# Swapping residues in a minibinder against a septum formation-related protein

The target is a septum formation-related domain-containing protein from Actinomycetes.

Target sequence: MTRRLGTSAALIGFLATALTSIAPSAGAADPLFQAPVVGQCSDMSRAELDLPSYGEAAVDCGGPHTALVTAVATLPEGLAYDSADFTELAVRTCYDAQREAAGASKLGVRLTAYAIGYFVPTAEQQAAGARWLRCDLVLLGGTELLPLPGRLDVGKFPYKSTVSRCLTGQDFAVTACSEKHTYRATAAIKIKAKRYPKEKAWKRLGTDRCRSATTSRTYRFSWPSKVDWKVGDRALVCYTQTKK

Starting binder: DDDDDLEDLVERLLRRLGIRPGRSTPIGNPDDDDYYYYRYFNVVVRVRDDGSIIELRDPDGPIKLRLPAAALR

In silico complex, binder last:
């Protein structure tokens, strides 16, 4: 065999050696088995955001996409996917990644229409050893997801209408302000309570603190859920009525 | 341990229905005894602001379930 034909024979031997090396070491015992890669883009639907797992093929980030993988993490040993501790880990991980991707403070991120999704391995993947969680960033458009902008960073408030938080419909779904809406977020106020306020206390806080932060007779406000509070969200968001 | 915590009641409802609890966006207003809205991904739970009535619905859709909050305690 010549050096070039010997190279071909070495490539054949290398392929045989590579097959042996690859097969045993790529095993299903990897806690990252079939995990997505941070920076991966997807054409995710709003309905798919509700699923426990997401396995559709990635799309080119240079084209339209509705979701971006912002974090992938492995779970601590013994942590169950159906536990409250897992939910807190997932929300904390994904909230931190959301703020980093948007270049936004804890208050500022709540003035955007960005949202998170988190996904776990399928039952089959978990049986094969997968122990990861996946965080995605999405942009809300009411009952749909909107295409993510090429540049995620929002800059200083007030934000562009394409990423600013608005409310639409009878259920006050979050949407980008570029879409049809009835309310626009105008302020996010840090609440300094030691403990998570009860719903009546939240209503008093929103009523009193958002009166001067809005420009309309009719206004709305939103506050963090308990799990959002646990991960550091303190934002009381004030919404002014609009006509769009 | 607080039986009057509306978010805990909503989460109990969601678990009974097999809906994974997630990030809600509680929304209120100053002027009425209207409802608090707990928005989960594809589900909206509406709770009267006195906590007496809980409604489940699709976003912008018809009410699927309406019950007194006491039924969850």
């Amino acid at each position: 065999m010549t050096r070039r034909l010997g190279t071909s024979a070495a490539l054949i031997g290398f392929l045989a050696t590579a097959l042996t090396s690859i097969a045993p070491s790529a095993g299903a015992a990897d806690p990252l088995f079939q995990a997505p890669v941070v920076g991966q883009c997807s054409d995710m639907s709003r309905a798919e955001l509700d699923l426990p797992s997401y396995g559709e093929a990635a799309v080119d980030c240079g084209g339209p996409h509705t979701a971006l993988v912002t974090a992938v993490a492995t779970l601590p040993e013994g942590l169950a996917y159906d536990s409250a501790d897992f939910t807190e880990l997932a929300v904390r991980t994904c909230y931190d990644a959301q703020r980093e991707a948007a270049g936004a403070s804890k208050l500022g991120v709540r003035l955007t229409a960005y949202a998170i999704g988190y996904f776990v391995p399928t039952a089959e993947q978990q049986a094969a050893g997968a122990r990861w969680l996946r965080c995605d960033l999405v942009l809300l458009g009411g009952t749909e997801l909107l295409p993510l902008p090429g540049r995620l960073d929002v800059g200083k408030f007030p934000y562009k209408s394409t990423v600013s938080r608005c409310l639409t419909g009878q259920d006050f779904a979050v949407t980008a302000c570029s879409e049809k809406h009835t309310y626009r977020a105008t302020a996010a106020i840090k609440i300094k309570a030691k403990r998570y306020p009860k719903e009546k206390a939240w209503k008093r806080l929103g009523t009193d603190r958002c009166r001067s932060a809005t420009t309309s007779r009719t206004y709305r406000f939103s506050w963090p859920s308990k799990v959002d509070w646990k991960v550091g969200d303190r934002a009381l968001v004030c919404y002014t009525q609009t006509k769009k | 341990d607080d039986d009057d915590d509306l978010e805990d009641l909503v989460e109990r409802l969601l678990r009974r229905l097999g809906i994974r609890p997630g990030r809600s966006t509680p929304i209120g207003n100053p002027d009425d005894d209207d409802y608090y809205y707990y928005r989960y991904f594809n589900v909206v739970v509406r709770v009267r602001d006195d906590g007496s009535i809980i409604e489940l619905r699709d976003p912008d859709g018809p009410i699927k379930l309406r019950l007194p909050a006491a039924a969850l305690r």

Every structure and outcome here is computed, not measured, with each effect inferred by comparing predicted interfaces.

## Trial 1

Does predicted binding rise after the binder swaps D5N and P59H?

No, it stays about level. Asn5 escapes the like charge of target Glu199 but gives up a salt bridge to target Lys226, effects that may cancel. His59 touches target Ala47, whereas the proline only grazes Thr143 and Asp171. The starting design remains the current lead.

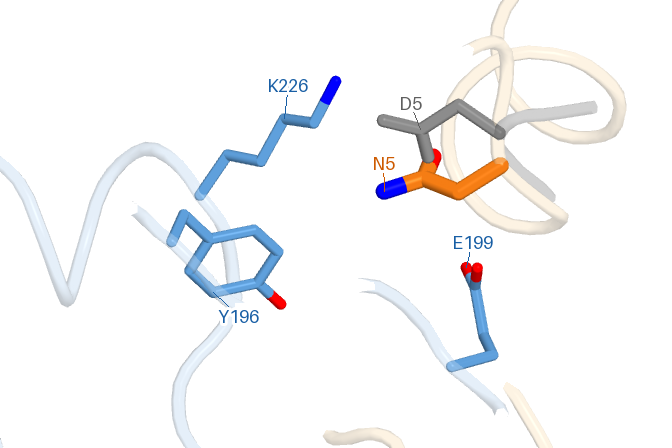
D5N beside target Tyr196, Glu199 and Lys226, with the old side chain gray, the new one orange and target residues blue. Dashes in these pictures mark polar contacts in a single prediction; the discussion ignores those that don't recur across predictions.

## Trial 2

Do L6I and G28Y tend to improve or spoil predicted binding?

They tend to spoil it, and the variant cannot be placed reliably. In the current lead, Leu6 rests against target Glu199, and Gly28 pairs backbone to backbone with target Phe221. A bulky tyrosine may crowd that strand pairing, though neither swap is tested alone. Both are dropped.

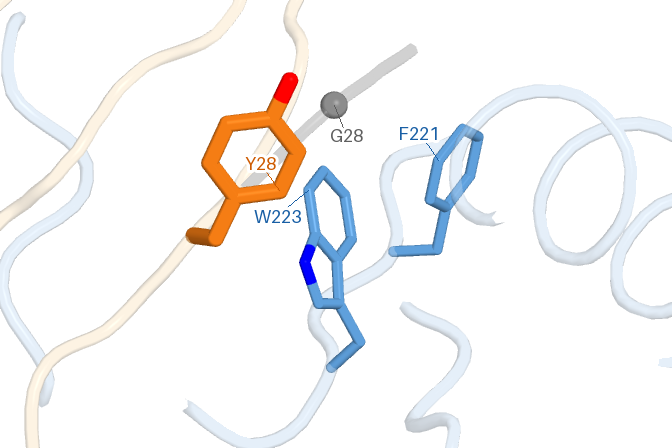
G28Y laid onto the earlier design's pose, with target Phe221 and Trp223.

## Trial 3

With D5N, P30L and R39P, is the predicted binder better, worse or equivalent?

Far worse, with no dependable pose. In the current lead, Asp5 pairs with target Lys226, Pro30 meets target Thr207 and Tyr219, and Arg39 touches target Ala173. Proline lacks a backbone NH and may disrupt the binder's second strand at position 39, while losing Pro30 may loosen a loop. None of the swaps is kept.

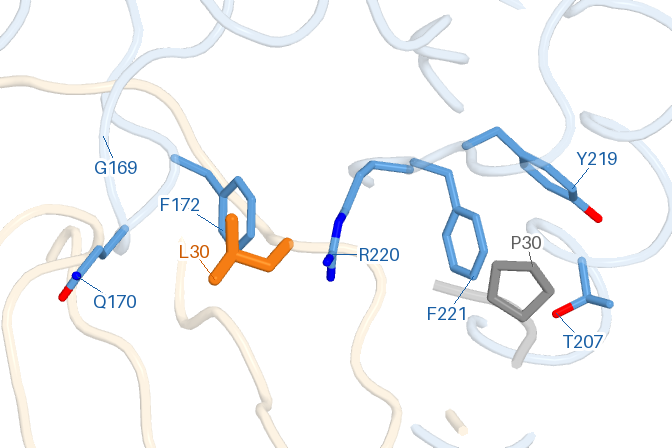
P30L laid onto the earlier design's pose, near target Thr207, Tyr219, Arg220 and Phe221.

## Trial 4

By the best computed estimate, does F41D strengthen, weaken or preserve binding?

It strengthens it, by this estimate. The local contacts do not explain why: this binder loop position loses a backbone hydrogen bond to target Arg46 and now sets a negative charge against target Asp50. Elsewhere, binder Asp31 gains a backbone hydrogen bond to target Lys203, and binder Asp32 trades its own for a salt bridge, which may help. This variant becomes the current lead.

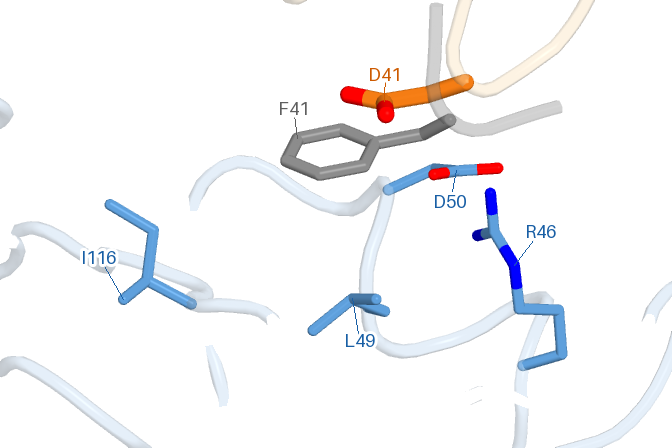
F41D with target Arg46, Leu49, Asp50 and Ile116.

## Trial 5

Is it true that D34V and D60L would leave predicted binding unaffected?

Yes, essentially unaffected. Val34 reaches target Trp223, where the aspartate only brushes Arg220. Leu60 removes a charge repulsion with target Asp171, but also the backbone hydrogen bond to it, and finds no lasting partner. Gains and losses in these loops plausibly balance, and the current lead stands.

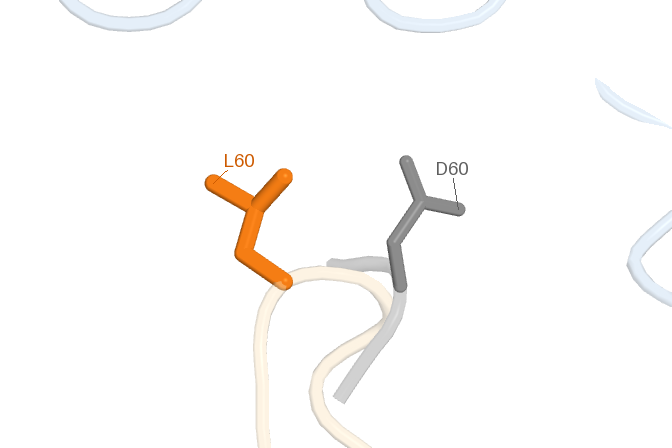
D60L with the old binder laid onto the new pose, and no target residue close enough to draw.

## Trial 6

What is the predicted consequence of R20I, Y37I and Y38E for binding?

Reduced binding. On the binder's second strand, Tyr38 hydrogen-bonds to target Glu199, whereas Glu38 holds no contact and may be repelled by that acid. Ile37 still meets target Phe172, though without an aromatic ring, and Ile20 loses a faint touch on target Pro52. The blame cannot be divided, and all three are discarded.

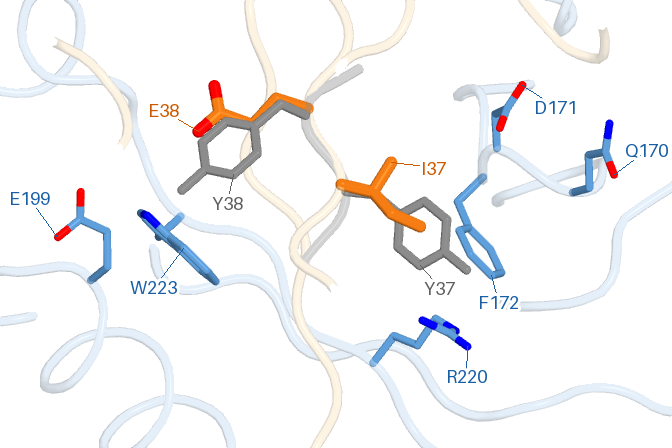
Y37I and Y38E with target Asp171, Phe172, Glu199 and Trp223.

## Trial 7

Does modelled binding rise after T25L, D33P and A71E?

Yes, it rises. Leu25, on the binder's first strand, settles against target Ser222, which the threonine only skims. Pro33 gains a backbone hydrogen bond to target Lys203 as binder Asp31 and Asp32 let go of it, while position 71 stays off the interface. Binder Arg20 and Asn29 also gain hydrogen bonds to the target. Closer packing and a stiffer loop may both contribute, and all three swaps join the current lead.

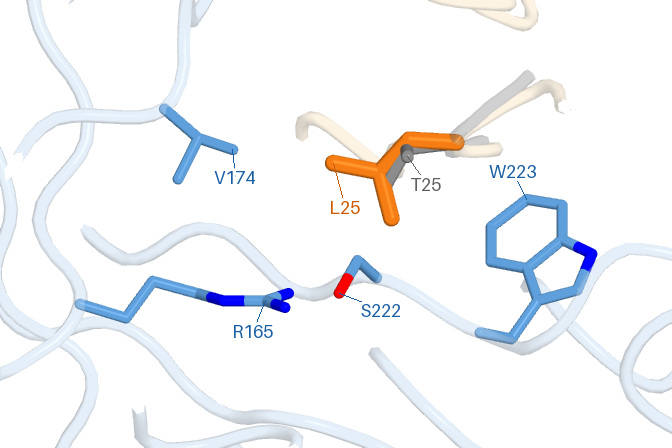
T25L with target Arg165, Val174, Ser222 and Trp223.

## Trial 8

Are D31N and Y37N expected to improve or spoil binding?

They are expected to spoil it badly. Binder Asp31 forms a salt bridge with target Arg220, and binder Tyr37 lies against target Phe172; neither asparagine keeps a stable contact. Losing a charge pair and a broad aromatic surface together probably accounts for the drop. The current lead is unchanged.

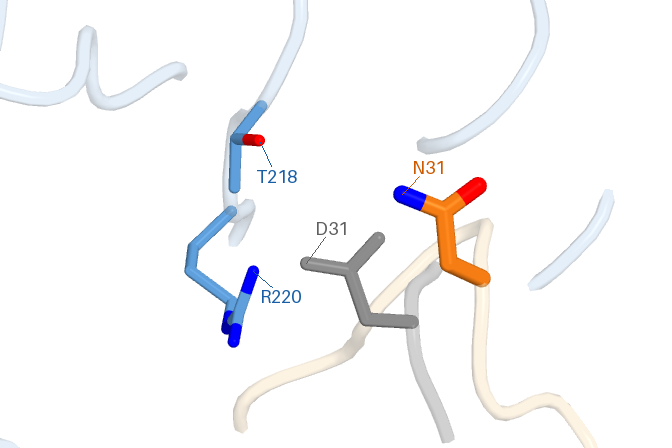
D31N with target Thr218 and Arg220.

## Trial 9

Do L25P and P30K give a better, worse or equivalent binder in the prediction?

A far worse one. Pro25 still touches target Ser222, and Lys30 keeps target Tyr219 while exchanging Phe221 for Thr207. Their neighbours suffer, however: binder Pro26 leaves target Pro224 and Ser225, and binder Asn29 loses its hydrogen bond to target Arg220. This suggests a distortion of the first strand and the loop after it. Neither swap is kept.

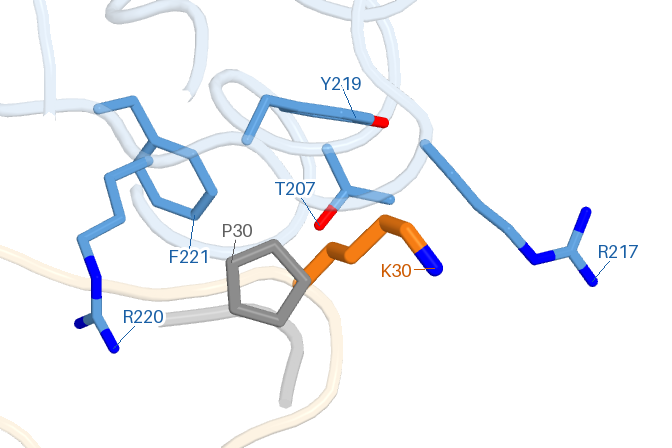
P30K with target Thr207, Tyr219, Arg220 and Phe221.

## Trial 10

Are G22A and V44L estimated to strengthen, weaken or preserve binding?

They strengthen it, by this prediction. On the binder's third strand, the longer Leu44 keeps valine's contact with target Asp171 and also reaches Phe172, a good partner for a nonpolar side chain. Ala22 adds only glancing contacts, including target Val91 and Tyr118. Binder Arg39 also takes over from Arg57 in a salt bridge to target Asp171. Covering Phe172 is a plausible but unisolated cause, and both swaps are carried forward.

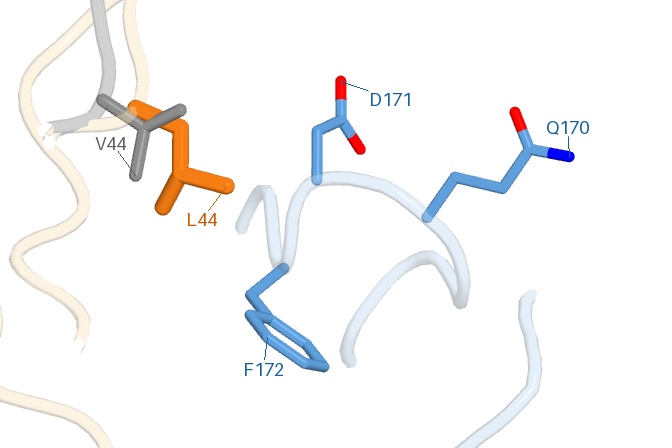
V44L with target Gln170, Asp171 and Phe172.

## Trial 11

Is it true that I27V, P30Y and R39K would leave modelled binding unaffected?

No, it would drop steeply, and no trustworthy pose emerges. In the current lead, Ile27 and Arg39 both lean on target Phe172, Arg39 also pairs with target Asp171, and Pro30 sits against target Tyr219 and Phe221. Valine and lysine may cover their patch less well, and tyrosine may not suit the loop. All three are set aside.

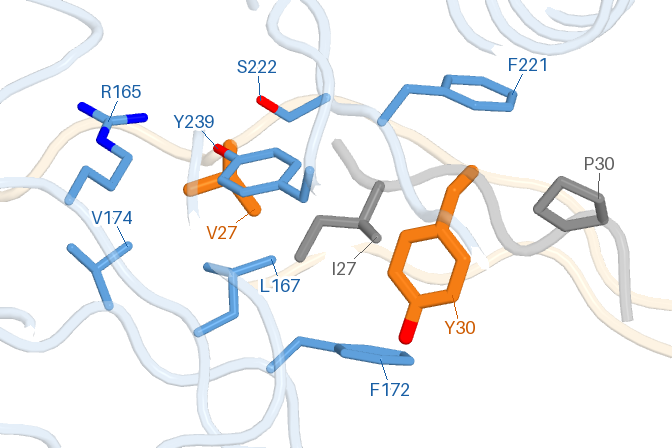
P30Y and I27V laid onto the earlier design's pose, near target Leu167, Phe172, Val174 and Phe221.

## Trial 12

What do Y36V and D60M mean for computed binding?

It is enhanced. Val36, on the second strand, keeps the tyrosine's contacts with target Glu199, Lys203 and Trp223, so the ring appears dispensable, and valine generally suits strands. Met60 lies against target Thr143, which the aspartate scarcely reaches. Binder Arg23 also gains a salt bridge to target Asp50. Either swap could be responsible, and both enter the current lead.

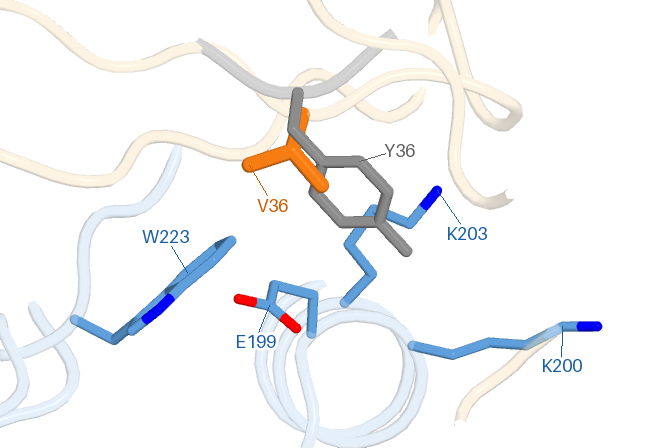
Y36V with target Glu199, Lys200, Lys203 and Trp223.

## Trial 13

Is binding predicted to rise after G28A and Y38F?

No, it stays roughly flat. Ala28 preserves the backbone pairing with target Phe221 and adds contact with that residue and Trp223, so a methyl group seems to fit. Phe38 still touches target Glu199 but lacks the hydroxyl to hydrogen-bond with it. The two effects may offset each other, and neither swap is adopted.

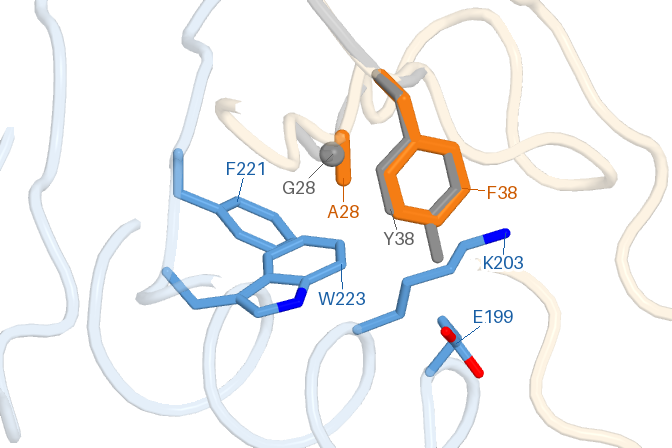
G28A and Y38F with target Glu199, Lys203, Phe221 and Trp223.

## Trial 14

Do D4P, I19V and N29D tend to improve or spoil modelled binding?

They seem to do neither. Asp29 turns a hydrogen bond with target Arg220 into a salt bridge, perhaps adding little because binder Asp31 already pairs with that arginine. Binder position 4 only grazes target Glu199 either way, and position 19 stays out of contact. The current lead holds.

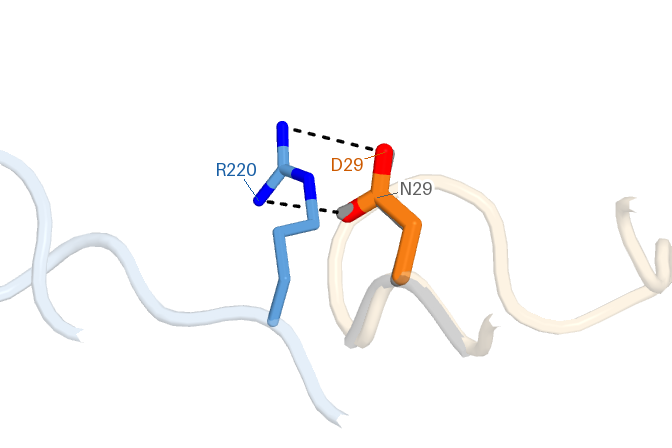
N29D with target Arg220.

## Trial 15

Is a binder with S24I and D41G predicted to be better, worse or equivalent?

About equivalent. Ile24, like the serine, has only a light touch near target Ser225. Gly41 gives up a salt bridge to target Arg46 but also sheds the repulsion from target Asp50, which may be an even trade. The current lead stays as it is.

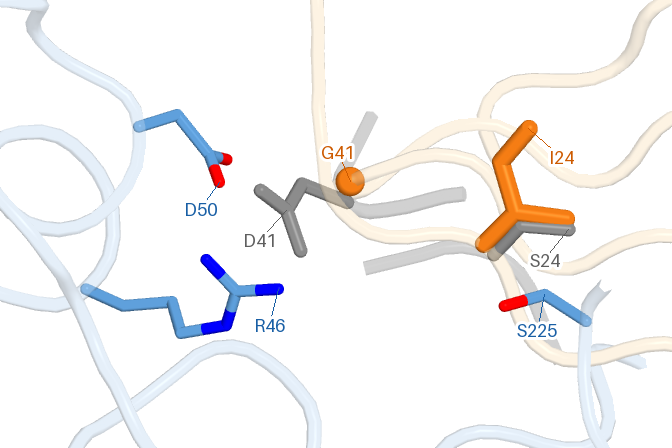
D41G and S24I with target Arg46, Asp50 and Ser225.

## Which design comes out best?

The design from trial 12 does, with a confidently modelled interface and predicted binding far better than at the start. It carries G22A, T25L, D33P, Y36V, F41D, V44L, D60M and A71E.

Final binder: DDDDDLEDLVERLLRRLGIRPARSLPIGNPDDPDYVYYRYDNVLVRVRDDGSIIELRDPMGPIKLRLPAAELR

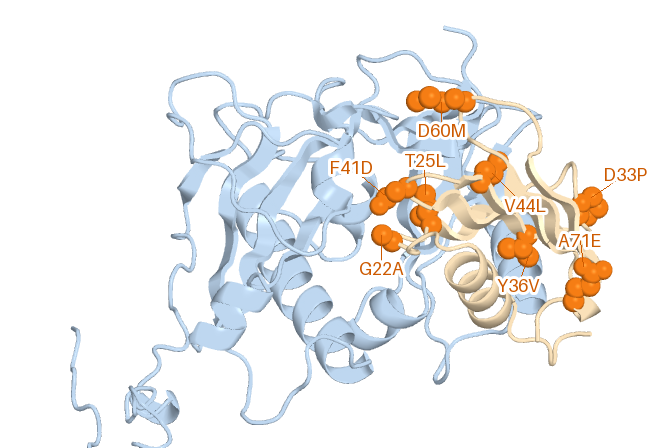
The whole final complex, with the target pale blue, the binder pale orange and side chains that differ from the start as orange spheres.

## What does this target want from a binder?

The predictions favor a binder strand that pairs backbone to backbone with target Trp223 and Phe221, through Pro26 and a small residue at 28, flanked by Leu25 and Pro30. They also favor surrounding target Phe172 with the nonpolar surfaces of binder Ile27, Tyr37 and Leu44, while Arg39 pairs with target Asp171. Valine suffices at binder position 36, and methionine suits 60.

Around that core, the favored design matches polar partners: binder Asn29 and Asp31 with target Arg220, binder Tyr38 with target Glu199, the backbone of binder Pro33 with target Lys203, and binder Asp5 and Asp8 with target Lys226. At binder position 41, aspartate beats phenylalanine, but glycine appears to serve too, so shedding the ring may matter more than adding charge.

The warnings all come from combined swaps, so none is pinned on one residue. With that caution, the predictions favor keeping binder Pro30, whose every replacement accompanies a large drop, and avoiding new prolines at strand positions 25 and 39, bulk at 28, an acid at 38 and smaller side chains around target Phe172.